# Substitutions in a nanobody against a Vibrio Rap1a domain protein

The target is a Rap1a immunity protein domain-containing protein from Vibrio: MMKKWIVLGLATLCSYSALASNQTTGGQLAIWCQAGPLSKPHNARLEGGCNGYLMGFIESHGFSQAQGNAALFCIPDSVSQTERVQTYIDFIKKNPEFKETSRIHAVTTALMRAYPCPVQKQMR

The starting nanobody, numbered sequentially like the target, is: QVQLVESGGGLVQPGGRLRLSCAASGFTGNIRLMQWYRQSPGTERELVAAIITVVGLPDYGDSVKGRFTISRDNAKTTVYLEMNSLKPEDTATYYCSANAGRLVYWGRGTQVTVSS

Computed backbone of the complex, before any changes:
């Protein structure tokens, strides 16, 4: 019984990505994002989940840049949170294969496509 | 000094295949996003494929889905574009890009010509 503890520890590290695949999907997040005030019925809890996830993701991405990591996307200051939510909804509608991915993969891809970073001018 | 060097372009017949490589060097921060774009004369640059290099998450333009595959090496400094079932409309200069800070850097490009 005690002789297998080391093996279990290594297996835990190897299964890390499998836990991520069992989390909220891009399609589920899109349902939350569509639960805003104009939906019937309006679901403030789901709408809060959508906004909270997107705001937290974007802030964490900004914090990662302060740690020296390159930006994956560059959201202009003029783009409101309501616009970011609609961008995500539209992305899932146009790209239904992302309904089955994790929400982090779907959001990341949606933001990368919608908000590319500016080009460094050394290349013309 | 940031540098992106594309290679593997050439002339190929329709239905053929090519493998492009993009080697990145001189980046001081972590590279997280590398992309392939293409451009034909008189057109705008078109996204072909992207990869988030730490996790290997790929993305593809609609015109190449199912035919092209983006990947990276274990050192995460080189990305590849495997191009299968090539068509004349795939003829373009293919550019590699990488993000550093909040800017996108481009390579010089490599020519791909698909012609009978």
């Amino acid at each position: 019984m005690m002789k297998k503890w080391i093996v279990l520890g290594l297996a835990t590290l190897c299964s890390y990505s499998a836990l991520a695949s069992n989390q909220t999907t891009g399609g589920q997040l899109a349902i939350w994002c569509q639960a805003g005030p104009l939906s019937k019925p309006h679901n403030a809890r789901l709408e809060g989940g959508c906004n909270g996830y997107l705001m937290g993701f974007i802030e964490s991405h900004g914090f990662s840049q302060a740690q020296g990591n390159a930006a994956l996307f560059c959201i202009p200051d003029s783009v409101s949170q309501t616009e970011r939510v609609q961008t995500y909804i539209d992305f899932i509608k146009k790209n239904p294969e992302f309904k089955e991915t994790s929400r982090i993969h779907a959001v990341t891809t949606a933001l990368m496509r919608a908000y590319p970073c500016p080009v460094q001018k050394q290349m013309r | 000094q940031v540098q992106l060097v594309e290679s593997g372009g050439g002339l190929v017949q329709p239905g053929g295949r090519l493998r492009l490589s993009c080697a990145a060097s001189g980046f001081t921060g972590n590279i997280r996003l590398m992309q392939w774009y293409r451009q034909s004369p008189g057109t705008e640059r078109e996204l072909v494929a992207a990869i988030i290099t730490v996790v290997g998450l790929p993305d593809y333009g609609d015109s190449v889905k199912g035919r092209f595959t983006i990947s990276r090496d274990n050192a995460k400094t080189t990305v590849y574009l495997e191009m299968n079932s090539l068509k004349p409309e795939d003829t373009a200069t293919y550019y590699c890009s990488a993000n550093a800070g909040r800017l996108v850097y481009w390579g010089r490009g490599t020519q791909v010509t698909v012609s009978s």

All structures and binding effects here are computed rather than measured, and may be mistaken.

## V55I + A100D + V104K

Can the binder take substitutions in both CDR2 and CDR3? Its Val55 has no consistent contact, Ala100 grazes target Ala70, and Val104 packs on target Cys117 and Pro118 while pairing backbones with Pro118 and Gln120.

The calculation strongly disfavors the trio against the reference, initially the starting design. No reliable pose emerges, and no single substitution can be blamed.

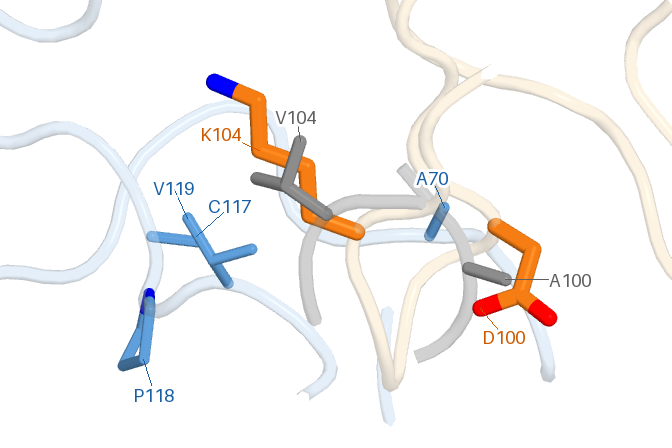
V104K and A100D, overlaid on the earlier pose near target Ala70 and Cys117 to Val119, with old side chains gray, new ones orange and target residues blue. Dashes in these pictures mark polar contacts in a single prediction; the discussion ignores those that don't recur across predictions.

## N30K + D59W + G101W

What do larger side chains do here? Binder Asn30 hydrogen-bonds to target Asn69 and Ala70, Asp59 forms a salt bridge with target Arg113, and Gly101 pairs backbones with target Ala71.

This step is heavily disfavored, and the binder's placement becomes uncertain. Tryptophan cannot form a salt bridge, which may be part of the cost.

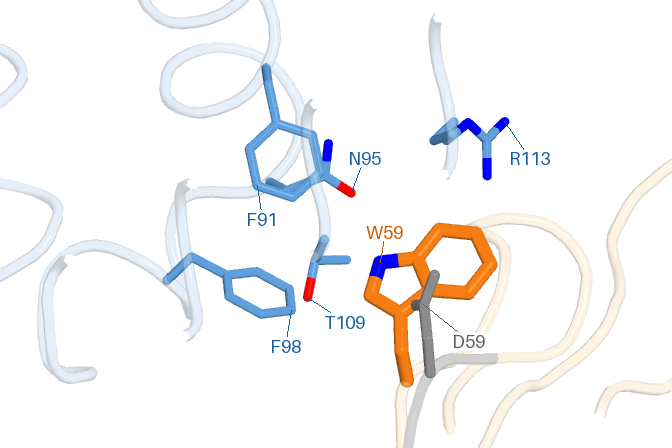
D59W with target Phe98, Thr109 and Arg113.

## G29L + L33N

Can a leucine move along CDR1? Binder Gly29 only brushes target Gly68, while Leu33 rests on target Leu72 and Met112.

The pair is strongly disfavored and yields no dependable pose. Polar asparagine probably suits that greasy patch poorly, although Leu29 could also contribute.

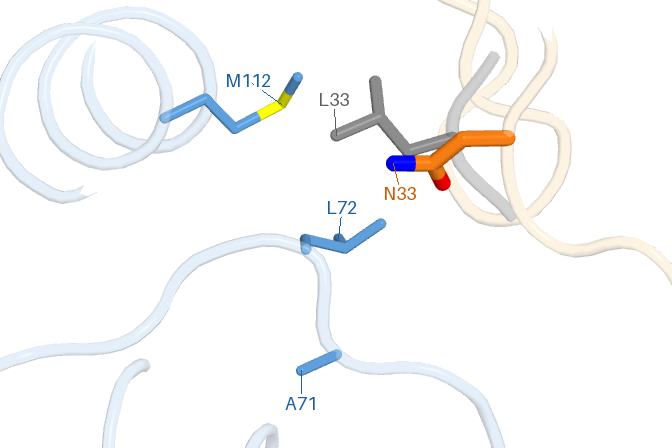
L33N with target Ala71, Leu72 and Met112.

## R32F + R102I

Can hydrophobic residues replace these binder arginines? Arg32 lies against target Asn69 and Leu72 and bonds to the Ala70 backbone. Arg102 hydrogen-bonds to target Gln65 and packs on Cys74.

The calculation disfavors this by a wide margin, with no clear pose. Neither new side chain can donate a hydrogen bond, a plausible reason.

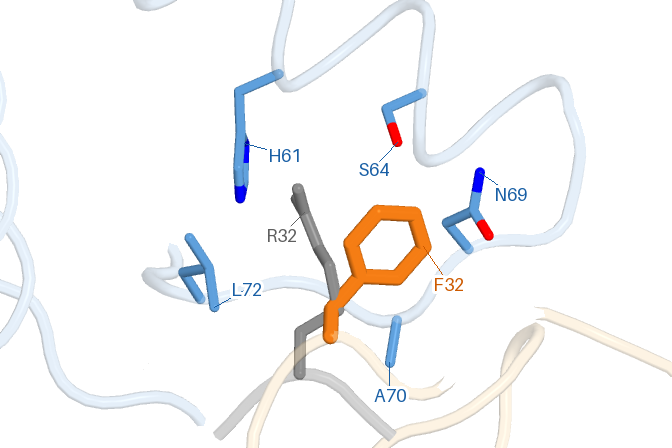
R32F with target Ser64, Asn69, Ala70 and Leu72.

## P58L + V104K

How does V104K fare with a different partner? Binder Val104 sits on target Cys117 and Pro118, and Pro58 in CDR2 has no lasting contact.

The pair is favored and becomes the reference. Lys104 keeps the backbone bonds to target Pro118 and Gln120 and now packs on Val119. Leu58 grazes target His105, and binder Leu57 takes over from Ile52 on target Thr108. Removing proline may let CDR2 resettle, but either substitution could supply the gain.

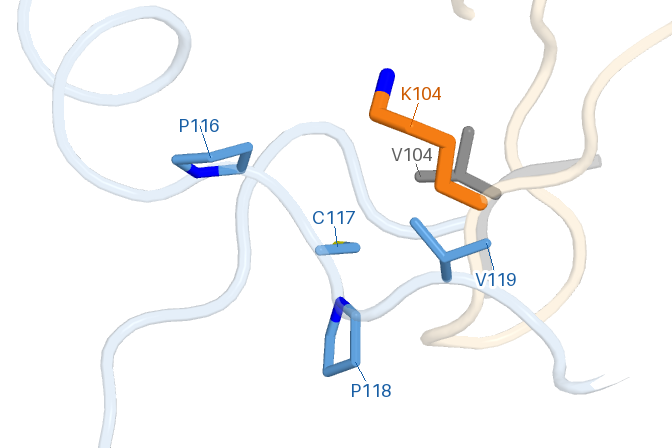
V104K with target Pro116 to Val119.

## R102M + K104F

Does a more hydrophobic CDR3 suit the target? Binder Arg102 bonds to target Gln65, and Lys104 lies on target Val119.

The result is sharply disfavored, without a trustworthy pose. Methionine may miss the Gln65 bond, or phenylalanine may disturb the backbone pairing.

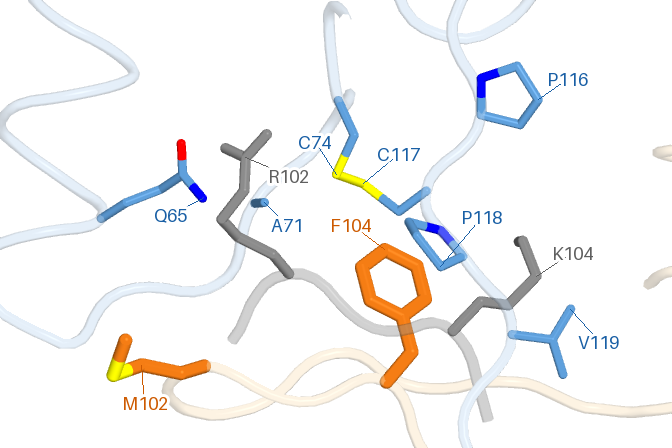
K104F and R102M with target Gln65, Cys74, Pro118 and Val119.

## A100S + K104F

What if K104F accompanies a smaller substitution? Binder Ala100 just reaches target Ala70, while Lys104 pairs with the target's Pro118 and Gln120 backbone.

Again the step is strongly disfavored and the pose unresolved. Phe104 is the shared suspect, perhaps because its rigid ring fits where the backbones meet less easily than valine or lysine.

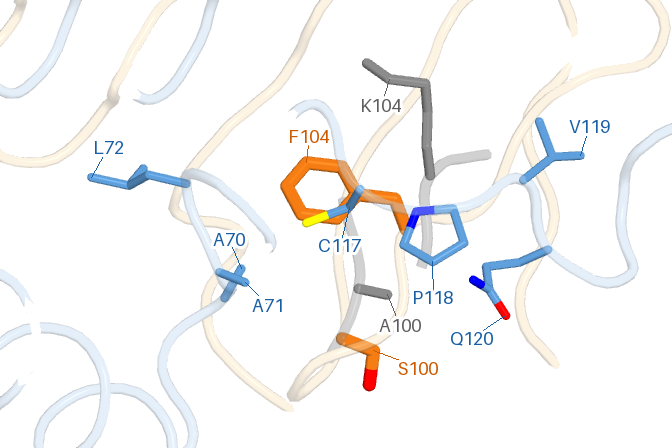
K104F and A100S with target Ala70 and Cys117 to Gln120.

## I52Q + Y105N

Can amides do the packing? Binder Ile52 touches target Leu72 and Met112, and Tyr105 leans on target Gln120.

The calculation is indifferent, so the reference stays. Both amides keep those contacts, suggesting that neither site demands its original side chain. Elsewhere, binder Arg32 loses its bond to target Ala70, and Leu57 leaves target Thr108.

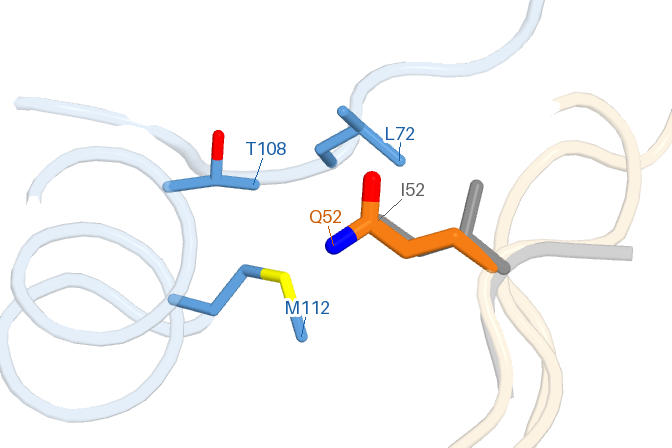
I52Q with target Leu72, Thr108 and Met112.

## L33G + I52L

What happens when binder Leu33 and Ile52, which both cover target Leu72 and Met112, change together?

This is heavily disfavored, and no convincing pose remains. Glycine removes the side chain at 33 altogether, probably a greater loss than exchanging isoleucine for its isomer.

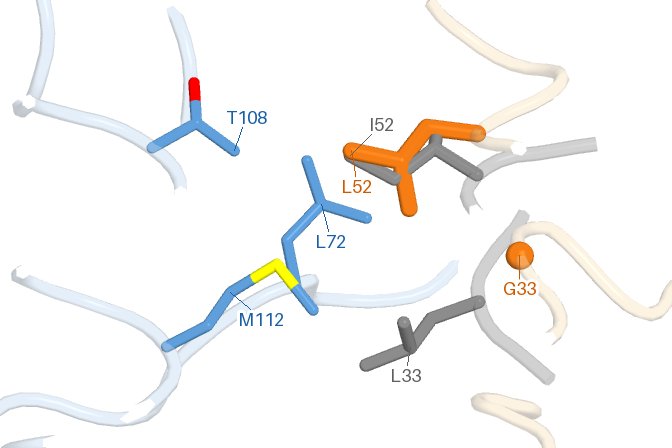
I52L and L33G with target Leu72, Thr108 and Met112.

## R32L + N99L

Will leucines serve at these polar binder positions? In the reference, Arg32 bonds to target Ser64 and Ala70. Asn99 bonds to the target's Ala71 backbone and touches Cys117.

The calculation strongly disfavors the pair and settles on no pose. Leucine cannot make those side-chain hydrogen bonds, so target backbone groups may be left without partners.

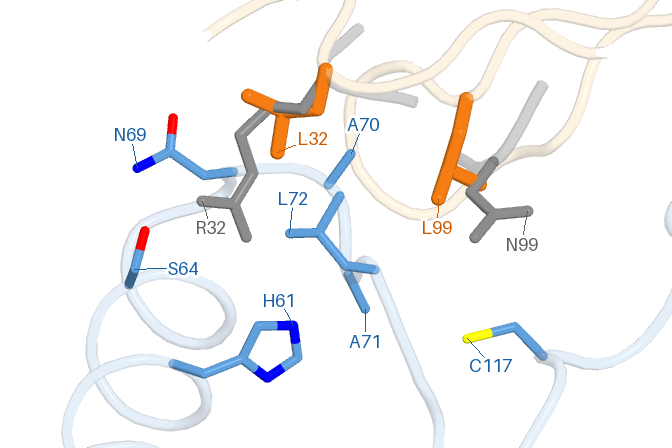
R32L and N99L with target Ser64 and Asn69 to Leu72.

## A100E + L103V

Is there room for an acid and a shorter hydrophobe in CDR3? Binder Ala100 skims target Ala70, and Leu103 packs on target Pro118 and Gln120.

The pair is neither favored nor disfavored, and is not kept. Glu100 remains marginal, while Val103 retains only Gln120, so packing on Pro118 from here seems dispensable.

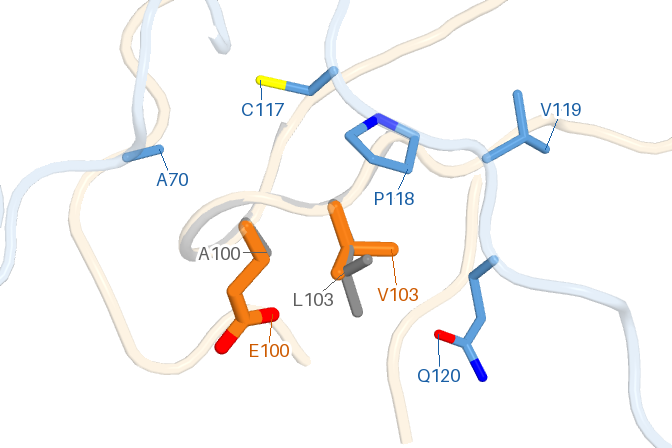
L103V and A100E with target Ala70, Pro118 and Gln120.

## L58M + D59I + L103I

How does an all-hydrophobic set fare? Binder Leu58 grazes target His105, Asp59 meets target Thr109 and Arg113, and Leu103 covers target Pro118 and Gln120.

It is strongly disfavored, with no credible pose. The other substitutions are conservative, making the loss of Asp59's salt bridge the likeliest cause.

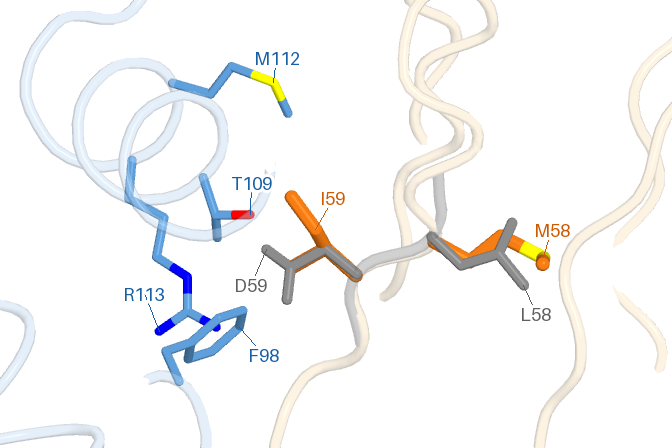
D59I and L58M, overlaid on the earlier pose near target Thr109, Met112 and Arg113.

## I52V + G56N + G101K

Can two binder glycines take side chains while Ile52 shrinks? Ile52 packs on target Leu72 and Met112, Gly56 has no regular partner, and Gly101 pairs backbones with target Ala71.

The calculation favors the trio, which becomes the reference. Val52 and Lys101 preserve the old contacts and Asn56 adds none, so the contacts leave the gain unexplained.

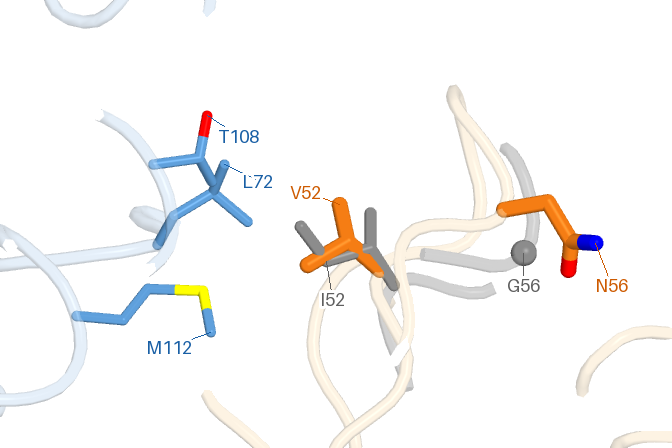
I52V and G56N with target Leu72, Thr108 and Met112.

## V54D + V55I

What comes of changing the binder's CDR2 valines 54 and 55, neither of which consistently touches the target?

This step is favored and carried forward. Ile55 packs on target Thr108 and makes a backbone hydrogen bond to target His105, while Asp54 stays unengaged and binder Arg32 loses target Ser64. Isoleucine's extra reach may help, though Asp54 could matter too.

Both V55I and V104K have now appeared in favored designs. That casts suspicion on A100D in the first step, although glutamate is tolerated there.

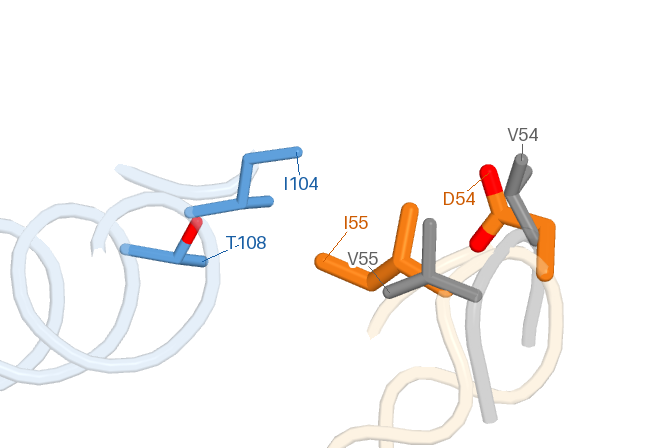
V55I and V54D with target Ile104 and Thr108.

## A50D + N99L

What if the binder gains an acid at Ala50, which brushes target Met112, and a leucine at Asn99, which bonds to target Ala71?

The combination is heavily disfavored and cannot be placed reliably. N99L recurs from an earlier disfavored pair, implicating the lost hydrogen bond, but a charge beside Met112 could also be costly.

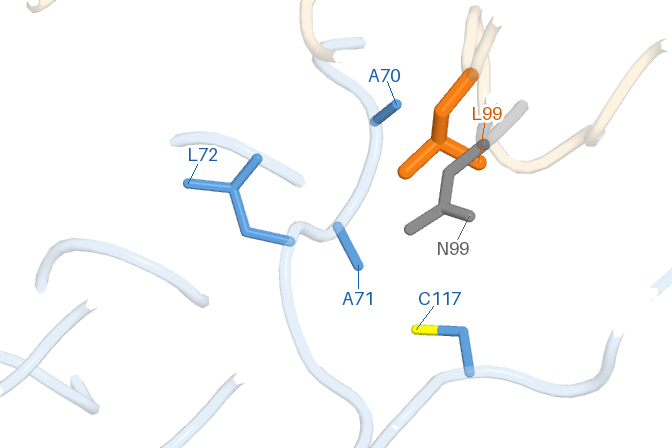
N99L with target Ala70, Ala71, Leu72 and Cys117.

## A50G + V52T + D59Y

Can the binder's surface over target Met112 be reshaped? Its Ala50 and Val52 touch that residue, the former only lightly, and Asp59 pairs with target Arg113.

The calculation strongly disfavors this, leaving the pose undetermined. Every set that removes Asp59 has fared similarly, pointing to its charge, though thinner hydrophobic cover may add to the loss.

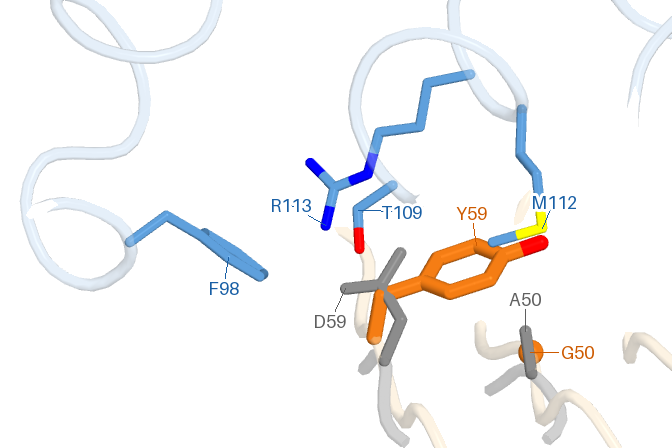
D59Y and A50G with target Thr109, Met112 and Arg113.

## R102Q + Y105Q

Can glutamine stand in twice in CDR3? Binder Arg102 engages target Gln65 and Cys74, and Tyr105 packs on target Gln120.

The outcome is essentially unchanged, and the reference stands. Gln102 keeps both contacts, whereas Gln105 only skims Gln120. Position 102 seems to need hydrogen bonding more than charge, consistent with the earlier isoleucine and methionine results.

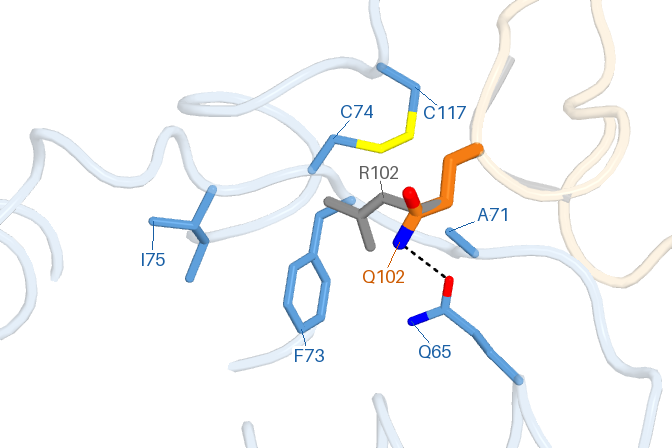
R102Q with target Gln65, Ala71 and Cys74.

## R32K + I55V

Do conservative substitutions register? Binder Arg32 now packs on target Asn69 and Leu72, and Ile55 engages target His105 and Thr108.

The calculation shows no preference, so neither is adopted. Lys32 retains only Asn69. Val55 disengages, but binder Leu58 picks up a backbone bond to target His105, perhaps compensating. Ile55's contacts therefore look replaceable.

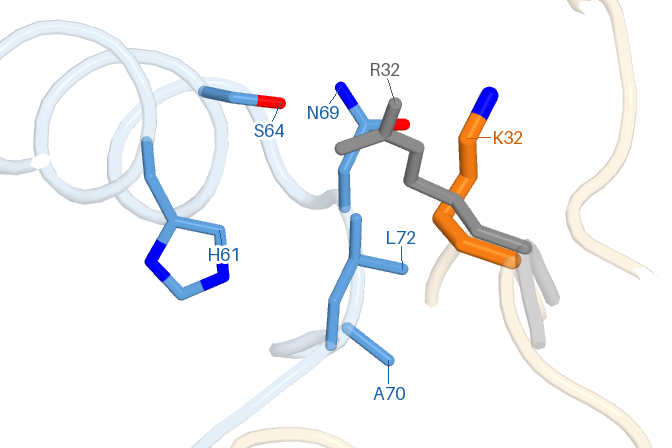
R32K with target Asn69, Ala70 and Leu72.

## N99D + L103H

What do an acid and a polar ring do in CDR3? Binder Asn99 bonds to the target's Ala71 backbone, and Leu103 rests on target Pro118 and Gln120.

The pair is strongly disfavored. His103 gains a hydrogen bond to target Gln120, but Asp99 loses the Ala71 bond, and binder Asn30 and Arg32 lose contacts along target Gly68 to Ala70. Aspartate lacks asparagine's hydrogen-bond donor, which may loosen the hold on this whole loop.

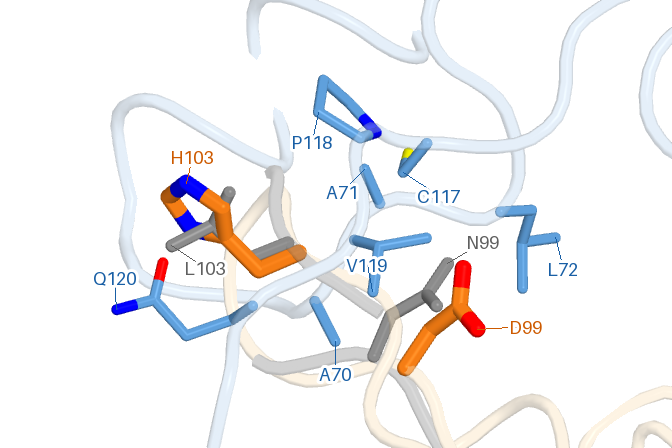
L103H and N99D with target Ala70, Ala71, Pro118 and Gln120.

## What the predictions favor

The best design carries I52V + V54D + V55I + G56N + P58L + G101K + V104K. The calculation strongly favors it over the start and models its interface with confidence.

Its sequence is: QVQLVESGGGLVQPGGRLRLSCAASGFTGNIRLMQWYRQSPGTERELVAAIVTDINLLDYGDSVKGRFTISRDNAKTTVYLEMNSLKPEDTATYYCSANAKRLKYWGRGTQVTVSS

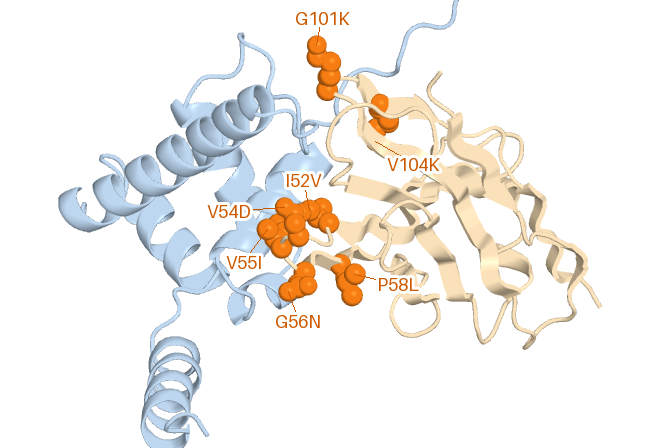
The final complex, target pale blue and binder pale orange, with side chains that differ from the start as orange spheres.

The predictions favor a binder that hydrogen-bonds along two target loops: binder positions 30, 99 and 101 meet target Gly68 to Ala71, and position 104 pairs with target Pro118 and Gln120. Asparagine is preferred at 99. Lysine fits at 101 and 104, where the bonds come from the backbone.

Target Leu72 and Met112 appear to want hydrophobic cover from binder Leu33, assisted by position 52, which accepts valine, isoleucine or glutamine. Binder Ile55 and Leu57 extend the packing to the target helix bearing His105 and Thr108. Binder Asp59 and Lys65 supply opposite charges to target Arg113 and Glu97, respectively. Long polar side chains suit binder positions 32 (arginine or lysine) and 102 (arginine or glutamine), while 105 is permissive.

The predictions argue against removing Asp59, Asn99 or Leu33, placing hydrophobes at 32 or 102, or putting phenylalanine at 104. Because every substitution came with others, these preferences remain inferences.